# Fitting a helical minibinder to a DUF1330 protein

The site on this DUF1330 domain-containing protein from Kibdelosporangium poses a problem of mixed chemistry. Its largely helical surface offers small and nonpolar side chains flanked by both acids and arginines. A binder, here one of 67 residues, has to cover the nonpolar part while accommodating charges of either sign.

Target sequence: MSAYLLVEAKVRDESAVPAYNVLAARSIAQYDGRYLVRGASAEAENGEPLPSDQVVGVIEFPSMARLKQWHRSPEYAEAMAVRDRAVDVRLLFVDGNV

Starting binder sequence: NPYYTKEEVKEKVDEIAKDAKDKRSKTIAEAYLEGILEGLEEGRFTKKEVNKILKDLKETLEELKNQ

Predicted complex (target, then binder):
């Protein structure tokens, strides 16, 4: 049953974003993830709106176990070396087997 | 010409990363190069923008040396 990585990202430094995107996408592909939504704006129906400078991503993995393997992987660790300069990010791991 | 060529970007990345001997630094420099080249193919990243990205690569590699 699929699992989903939900991403809320705000650019911190444009200069680091290209490298982070390359490293992150490579790591995701290595663990059989695929982007369903890549860097899109989103509307809030109620509550606090998503700030206009934030984007969302949705990545599907084959399972929660595979998603978590990706998250602790050496490949994603390389992306994390650049991540904090590039983006402020919130990652949510959602099990599609609900 | 407001854009570097692919060869010019590769030369600049190679010069910045010339002393990077470890796998981690090489992987990061290659990701910067790939990210810049992808943007150039999409008609993005003037020379000014590429220079900012290259400066960030320098700073990133220097931080890795201090670990």
């Amino acid at each position: 049953m699929s699992a989903y990585l939900l991403v809320e990202a705000k650019v911190r430094d444009e200069s680091a974003v290209p490298a982070y995107n390359v490293l992150a996408a490579r790591s995701i592909a290595q663990y059989d993830g695929r982007y369903l939504v890549r860097g899109a704006s989103a509307e809030a129906e109620n509550g606090e709106p998503l700030p206009s400078d934030q984007v969302v991503g949705v990545i599907e993995f084959p399972s929660m176990a595979r998603l978590k393997q990706w998250h602790r992987s050496p490949e994603y660790a390389e992306a994390m070396a650049v991540r904090d300069r590039a983006v402020d990010v919130r990652l949510l791991f959602v099990d599609g087997n609900v | 010409n407001p854009y570097y060529t692919k060869e010019e970007v590769k030369e600049k990345v190679d010069e910045i990363a010339k002393d990077a001997k470890d796998k981690r630094s090489k992987t990061i420099a290659e990701a910067y190069l790939e990210g810049i080249l992808e943007g150039l193919e999409e008609g993005r990243f003037t020379k000014k923008e590429v220079n900012k990205i290259l400066k960030d690569l320098k700073e990133t590699l220097e931080e890795l040396k201090n670990q």

All structures and outcomes described here come from computation, and none from experiment.

At the start, the binder's helix 2 lies across target A19, V22 and L23 and reaches target R26 and E78. Binder F45, in a loop, rests on target P18, while helix 3 runs past target S15, A16 and R85. Mutations always refer to the binder, and each candidate is made from and compared with the best design so far.

## Helix 3 near target D13, and the face of helix 2

The first candidate carries D56Y in helix 3, and predicted binding is greatly reduced. The aspartate sits against target S15 and A16 and forms a salt bridge with R85, though it also lies close to the like charge of D13. Tyrosine gives up that salt bridge, but the model cannot place this binder reliably, so there are no new contacts to explain the result.

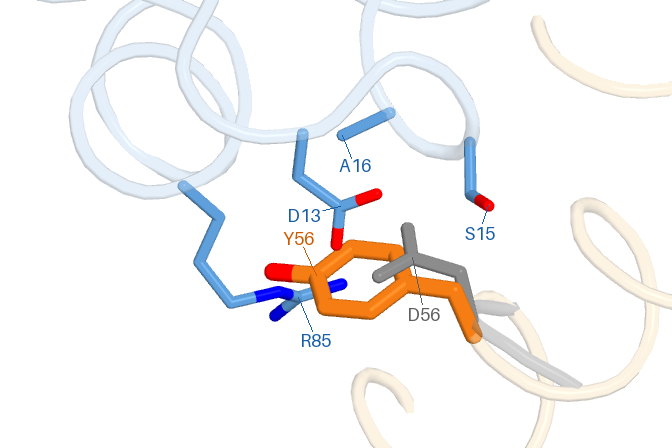
D56Y laid onto the earlier pose near target D13, S15, A16 and R85, with the old side chain gray, the new one orange and target residues blue. In every panel, a dashed line is a polar contact in that particular model; a bond that most other predictions lack is treated as absent in the text.

With E34R in helix 2, predicted binding is essentially unchanged. Both side chains lie against target V22, but the glutamate's salt bridge to target R26 gives way to two positive charges side by side. That bridge appears dispensable in this design, and E34 stays.

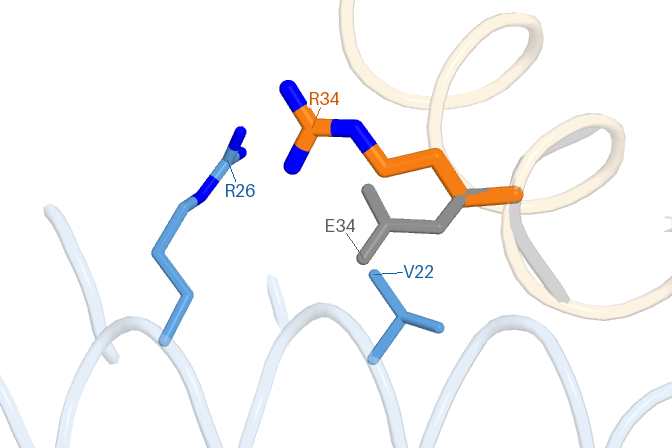
E34R beside target V22 and R26.

A31G, also in helix 2, leaves predicted binding about the same. The alanine nestles among target A19, V22 and L23, which glycine only grazes. Binder Y32 gains a contact with target V82, perhaps offsetting the lost methyl group. A31 is retained.

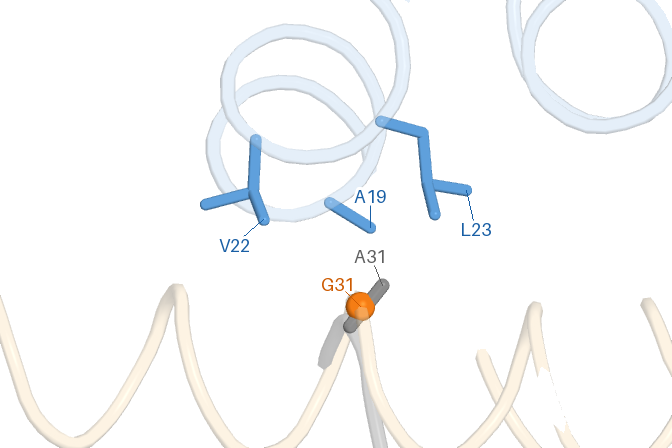
A31G facing target A19, V22 and L23.

Predicted binding is improved by R24K, further toward the start of helix 2. The arginine brushes target A81, and the lysine brushes both A81 and E78. A positive charge suits the neighborhood of a glutamate, but such light contacts do not really explain the gain. K24 is carried forward.

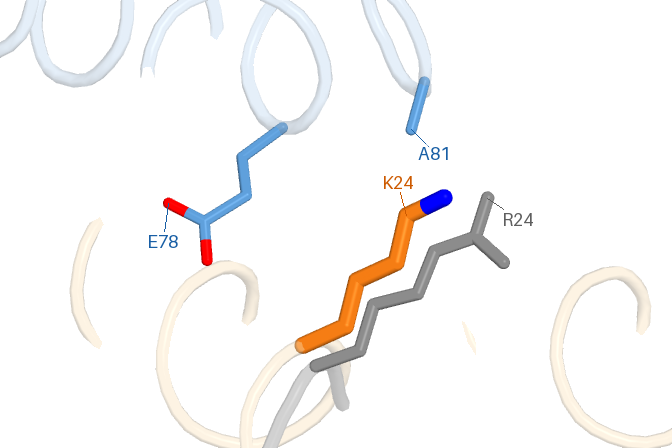
R24K near target E78 and A81.

## Around target R85, R26 and S15

D56Y, now in the presence of K24, again leaves predicted binding greatly reduced. The aspartate's salt bridge to target R85 is removed, and no dependable binding arrangement emerges. D56 remains.

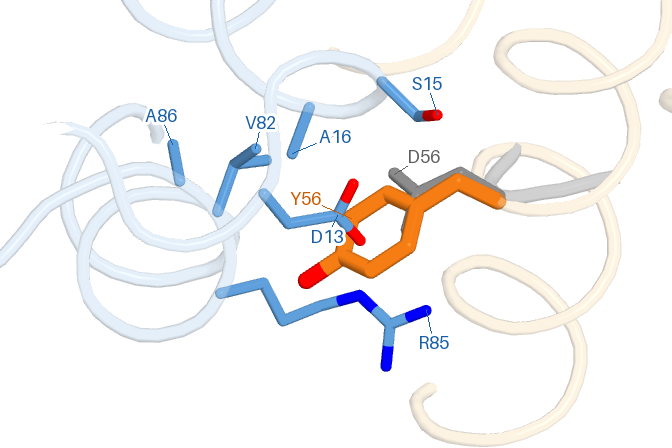
D56Y laid onto the earlier pose among target D13, S15, A16, V82, R85 and A86.

The next candidate introduces E30S in helix 2, and predicted binding is improved. The glutamate has no consistent partner on the target, whereas serine forms a hydrogen bond with target R26. A short hydroxyl side chain seems better placed to meet this arginine than a long, flexible acid. S30 joins the best design so far.

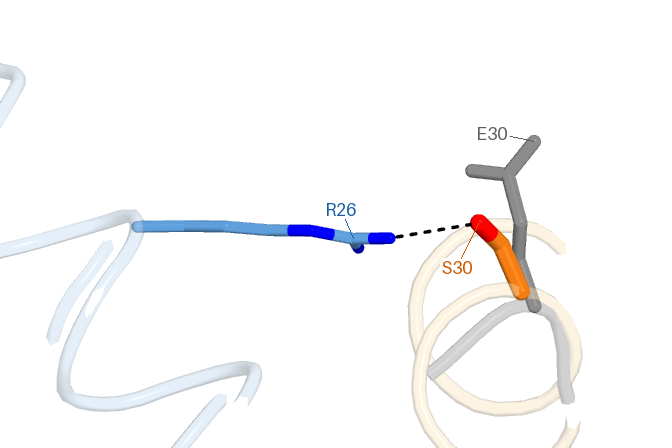
E30S next to target R26.

K52S in helix 3 sharply reduces predicted binding. The lysine makes only glancing contact with target S15, yet with serine the binder's placement becomes uncertain. So small a contact does not account for the loss, although serine's lower tendency to form helices may contribute. K52 is kept.

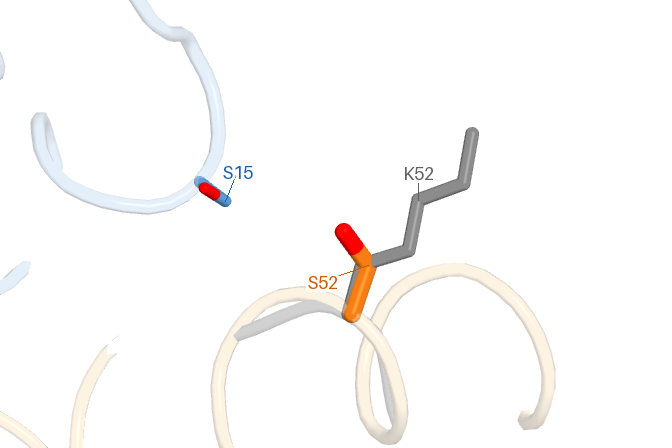
K52S laid onto the earlier pose near target S15.

Predicted binding is also greatly reduced with D56F. The ring lies against target S15, A16 and R85, but the salt bridge to R85 is gone, as is the hydrogen bond from binder T60 to that arginine. Phenylalanine removes the repulsion with target D13 while offering no polar group to either charged neighbor, which may be the cost. The mutation is dropped.

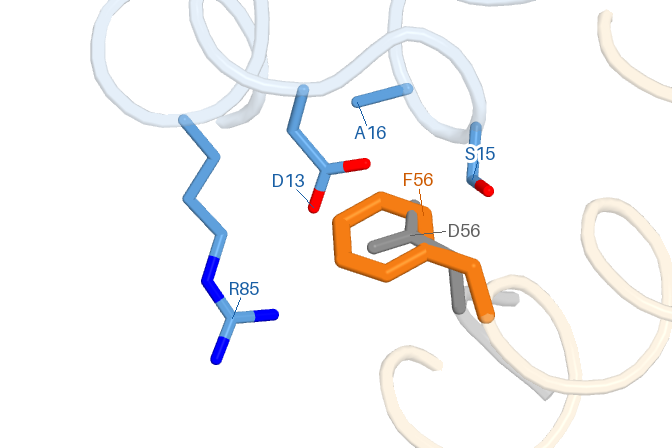
D56F among target D13, S15, A16 and R85.

With I53S in helix 3, predicted binding falls steeply. Isoleucine presses against target S15, and serine instead forms a hydrogen bond to that residue's backbone, while binder A31 loses contact with target A19. The new bond appears to be a poor exchange for nonpolar bulk that may also brace the binder's helices. I53 stays.

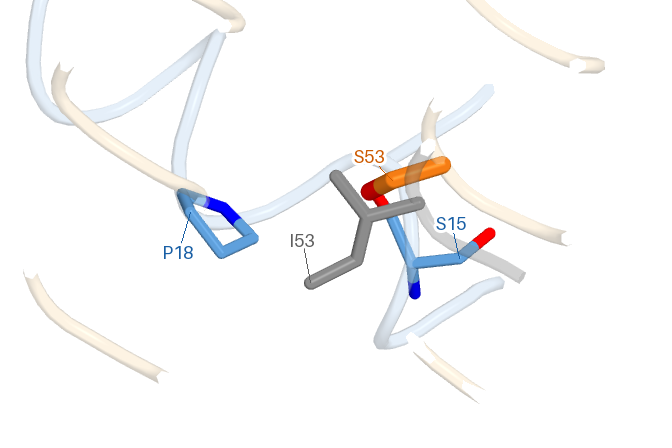
I53S beside target S15 and P18.

## Along the target helix, from E14 to R26

E38N in helix 2 makes no appreciable difference to predicted binding. Glutamate and asparagine both just skim target V22, so the charge seems to matter little at this peripheral position. E38 is left in place.

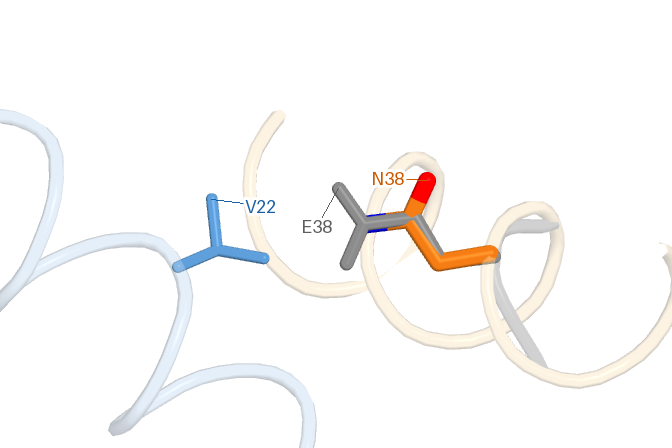
E38N near target V22.

The charge reversal E49K in helix 3 improves predicted binding. The glutamate makes no lasting contact with the target, while lysine forms a salt bridge with target E14. A positive side chain plausibly suits this acidic edge of the site, and K49 is carried forward.

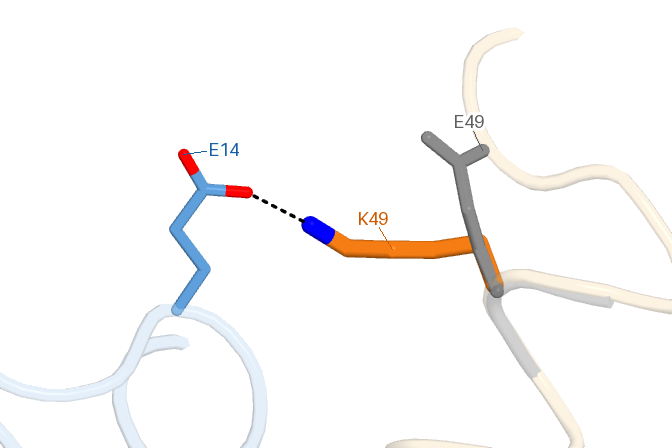
E49K beside target E14.

For G35L in helix 2, predicted binding is greatly reduced. The glycine lightly touches target P18 and V22, and with leucine the model finds no trustworthy arrangement. There may be too little room for a large side chain where these helices approach each other.

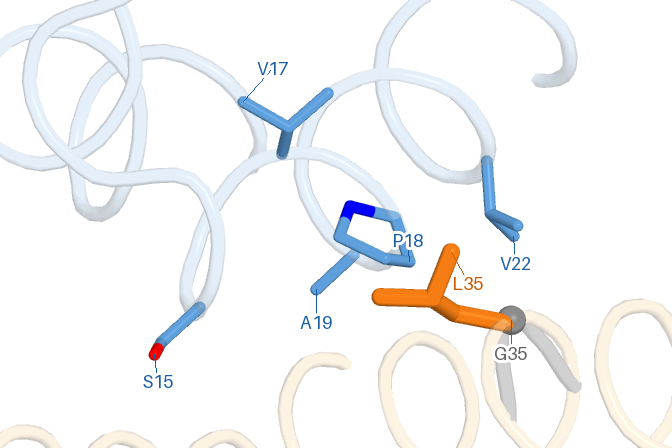
G35L laid onto the earlier pose near target S15, V17, P18, A19 and V22.

G35F likewise brings a large reduction in predicted binding. The ring contacts target E14 and P18, and the binder shifts. Binder K24 now lies against target L23 and R26 and forms a salt bridge with E78. However, binder T27 leaves target E78, binder A31 leaves target A19, and binder S30 loses its hydrogen bond to target R26. Together with the leucine result, this suggests that bulk here disrupts the fit of helix 2, and G35 is retained.

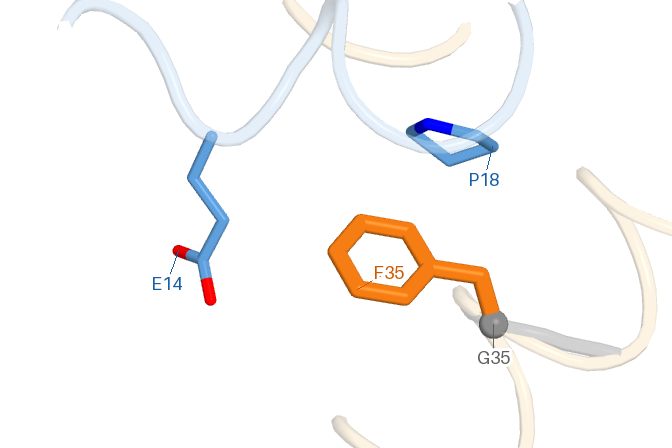
G35F near target E14 and P18, with the old binder laid onto the new pose.

Combining E34R with K49I greatly reduces predicted binding. Arginine still touches target V22, but sets a like charge beside R26 in place of a salt bridge, and binder S30 no longer bonds to R26. Isoleucine gives up the salt bridge to target E14 and finds no other partner. E34R alone was neutral, but that was before S30 was present, so the loss cannot be assigned to either mutation. Neither is kept.

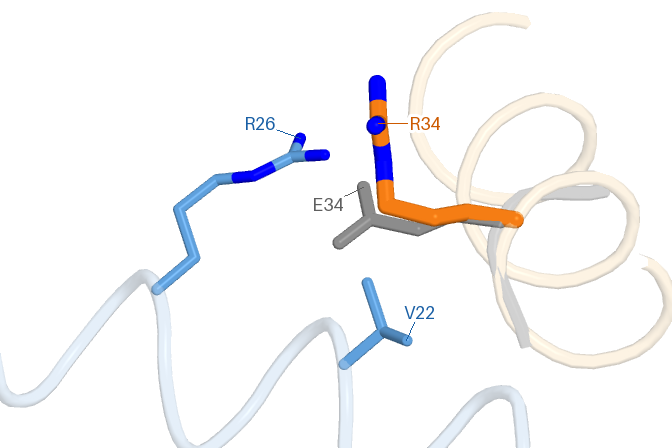
E34R, one of the paired mutations, beside target V22 and R26.

## The charged flanks at target D13, R85, E78 and R26

The next candidate pairs T27A with D56Y, and predicted binding is improved. In helix 2, alanine keeps the threonine's contact with target E78, and its backbone forms a hydrogen bond with target R26. In helix 3, tyrosine lies against target D13, S15, A16 and R85 and forms a hydrogen bond with D13, replacing both the aspartate's repulsion there and its salt bridge to R85. Binder K24 settles against target E78 and binder K52 against target S15, while binder A31 loses target A19.

Both mutations are carried forward. D56Y fared badly twice on its own, so its effect evidently depends on the surrounding sequence. The smaller residue at 27 may let the binder seat differently, but T27A is never tested alone, and S30 and K49 have also arrived since those attempts.

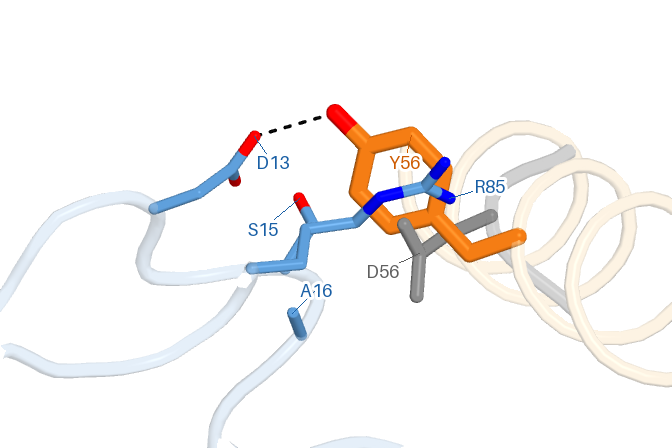
D56Y, one of the paired mutations, among target D13, S15, A16 and R85.

Y56H reduces predicted binding. Histidine keeps a hydrogen bond to target D13 and adds another to R85, but it loses the tyrosine's close packing with D13 and A16, and binder K52 comes away from target S15. In this setting the larger ring's coverage seems worth more than extra hydrogen bonding, and Y56 stays.

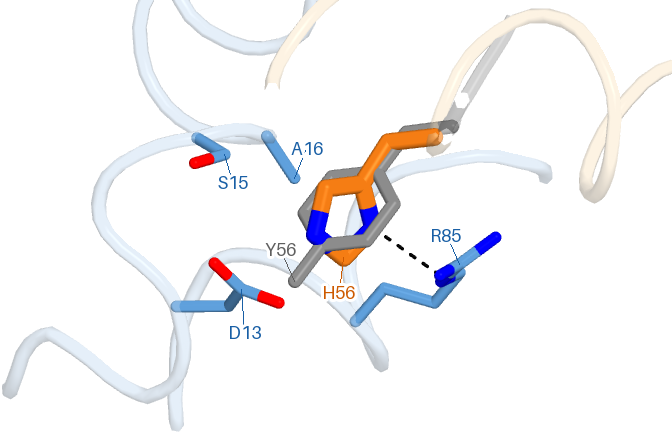
Y56H among target D13, S15, A16 and R85.

Predicted binding is reduced by E59K in helix 3. The glutamate forms a salt bridge with target R85, whereas lysine puts a positive charge next to it. Exchanging attraction for repulsion is the likely cause, and E59 is retained.

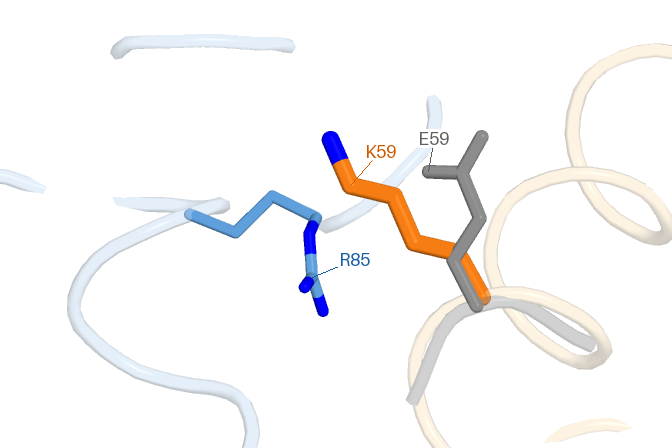
E59K beside target R85.

With K23H in helix 2, predicted binding is effectively unchanged. The lysine only grazes target E78, and histidine forms a hydrogen bond with it. A bond at the rim may add little because water competes for both partners. K23 remains.

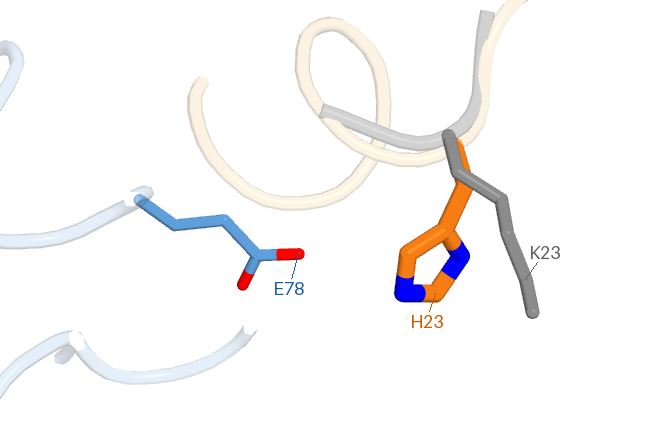
K23H near target E78.

S30Y in helix 2 greatly reduces predicted binding. Serine forms a hydrogen bond with target R26, but with tyrosine the binder cannot be positioned with any certainty. The ring may be too bulky, or hold its hydroxyl too far out, to fill the same role. S30 is kept.

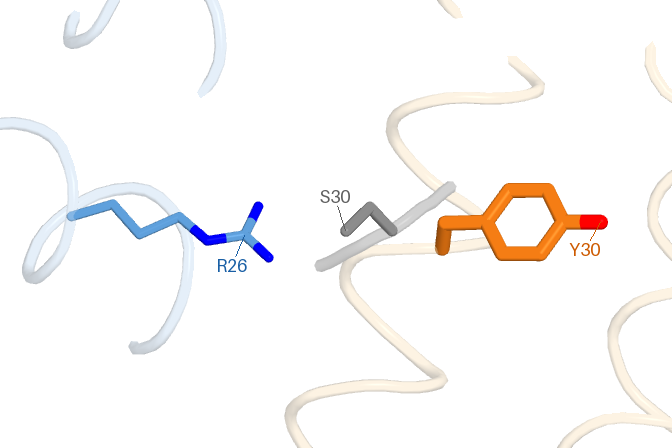
S30Y laid onto the earlier pose near target R26.

## The whole interface

The best design overall is the one produced by T27A with D56Y, which also carries R24K, E30S and E49K. Its predicted binding is greatly improved over the start, and its interface is modelled with confidence.

Final binder sequence: NPYYTKEEVKEKVDEIAKDAKDKKSKAIASAYLEGILEGLEEGRFTKKKVNKILKYLKETLEELKNQ

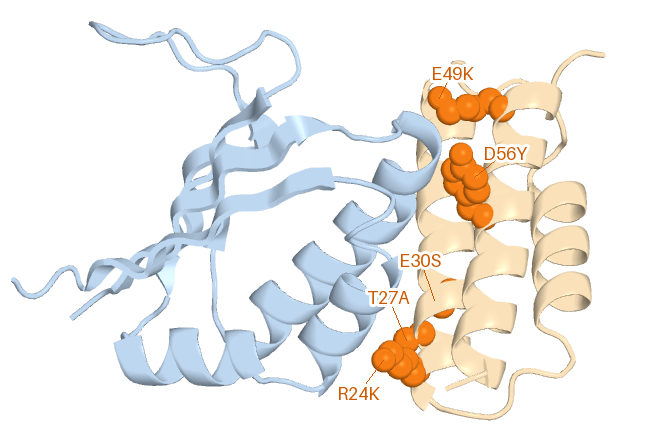
The final complex, with the target pale blue, the binder pale orange and side chains that differ from the start shown as orange spheres.

Along helix 2, the predictions favor small residues that allow a close approach: binder A27 against target E78, S30 bonded to target R26, A31 against target V22 and L23, and G35 near target P18. Aromatic binder residues Y32 and F45 cover target A19 and P18. Binder E34 pairs with target R26 and binder K24 rests on target E78, while positions 23 and 38 tolerate the polar substitutions tried.

Along helix 3, the predictions favor binder I53 and the long side chains of K49 and K52 around target S15. K49 lies there in the final model, although it first paired with target E14. Target R85 is met by the acids of binder E59 and E63. Binder Y56 offers both a broad ring and a hydroxyl for target D13, but it is favored only in the design that also has A27, S30 and K49.

The predictions argue against large side chains at binder position 35, tyrosine at 30, serine at 52 or 53, a positive charge at 59, and E34R combined with K49I. They also caution against trading packing for a hydrogen bond, or assuming that a ring at 56 will suit a different surrounding sequence.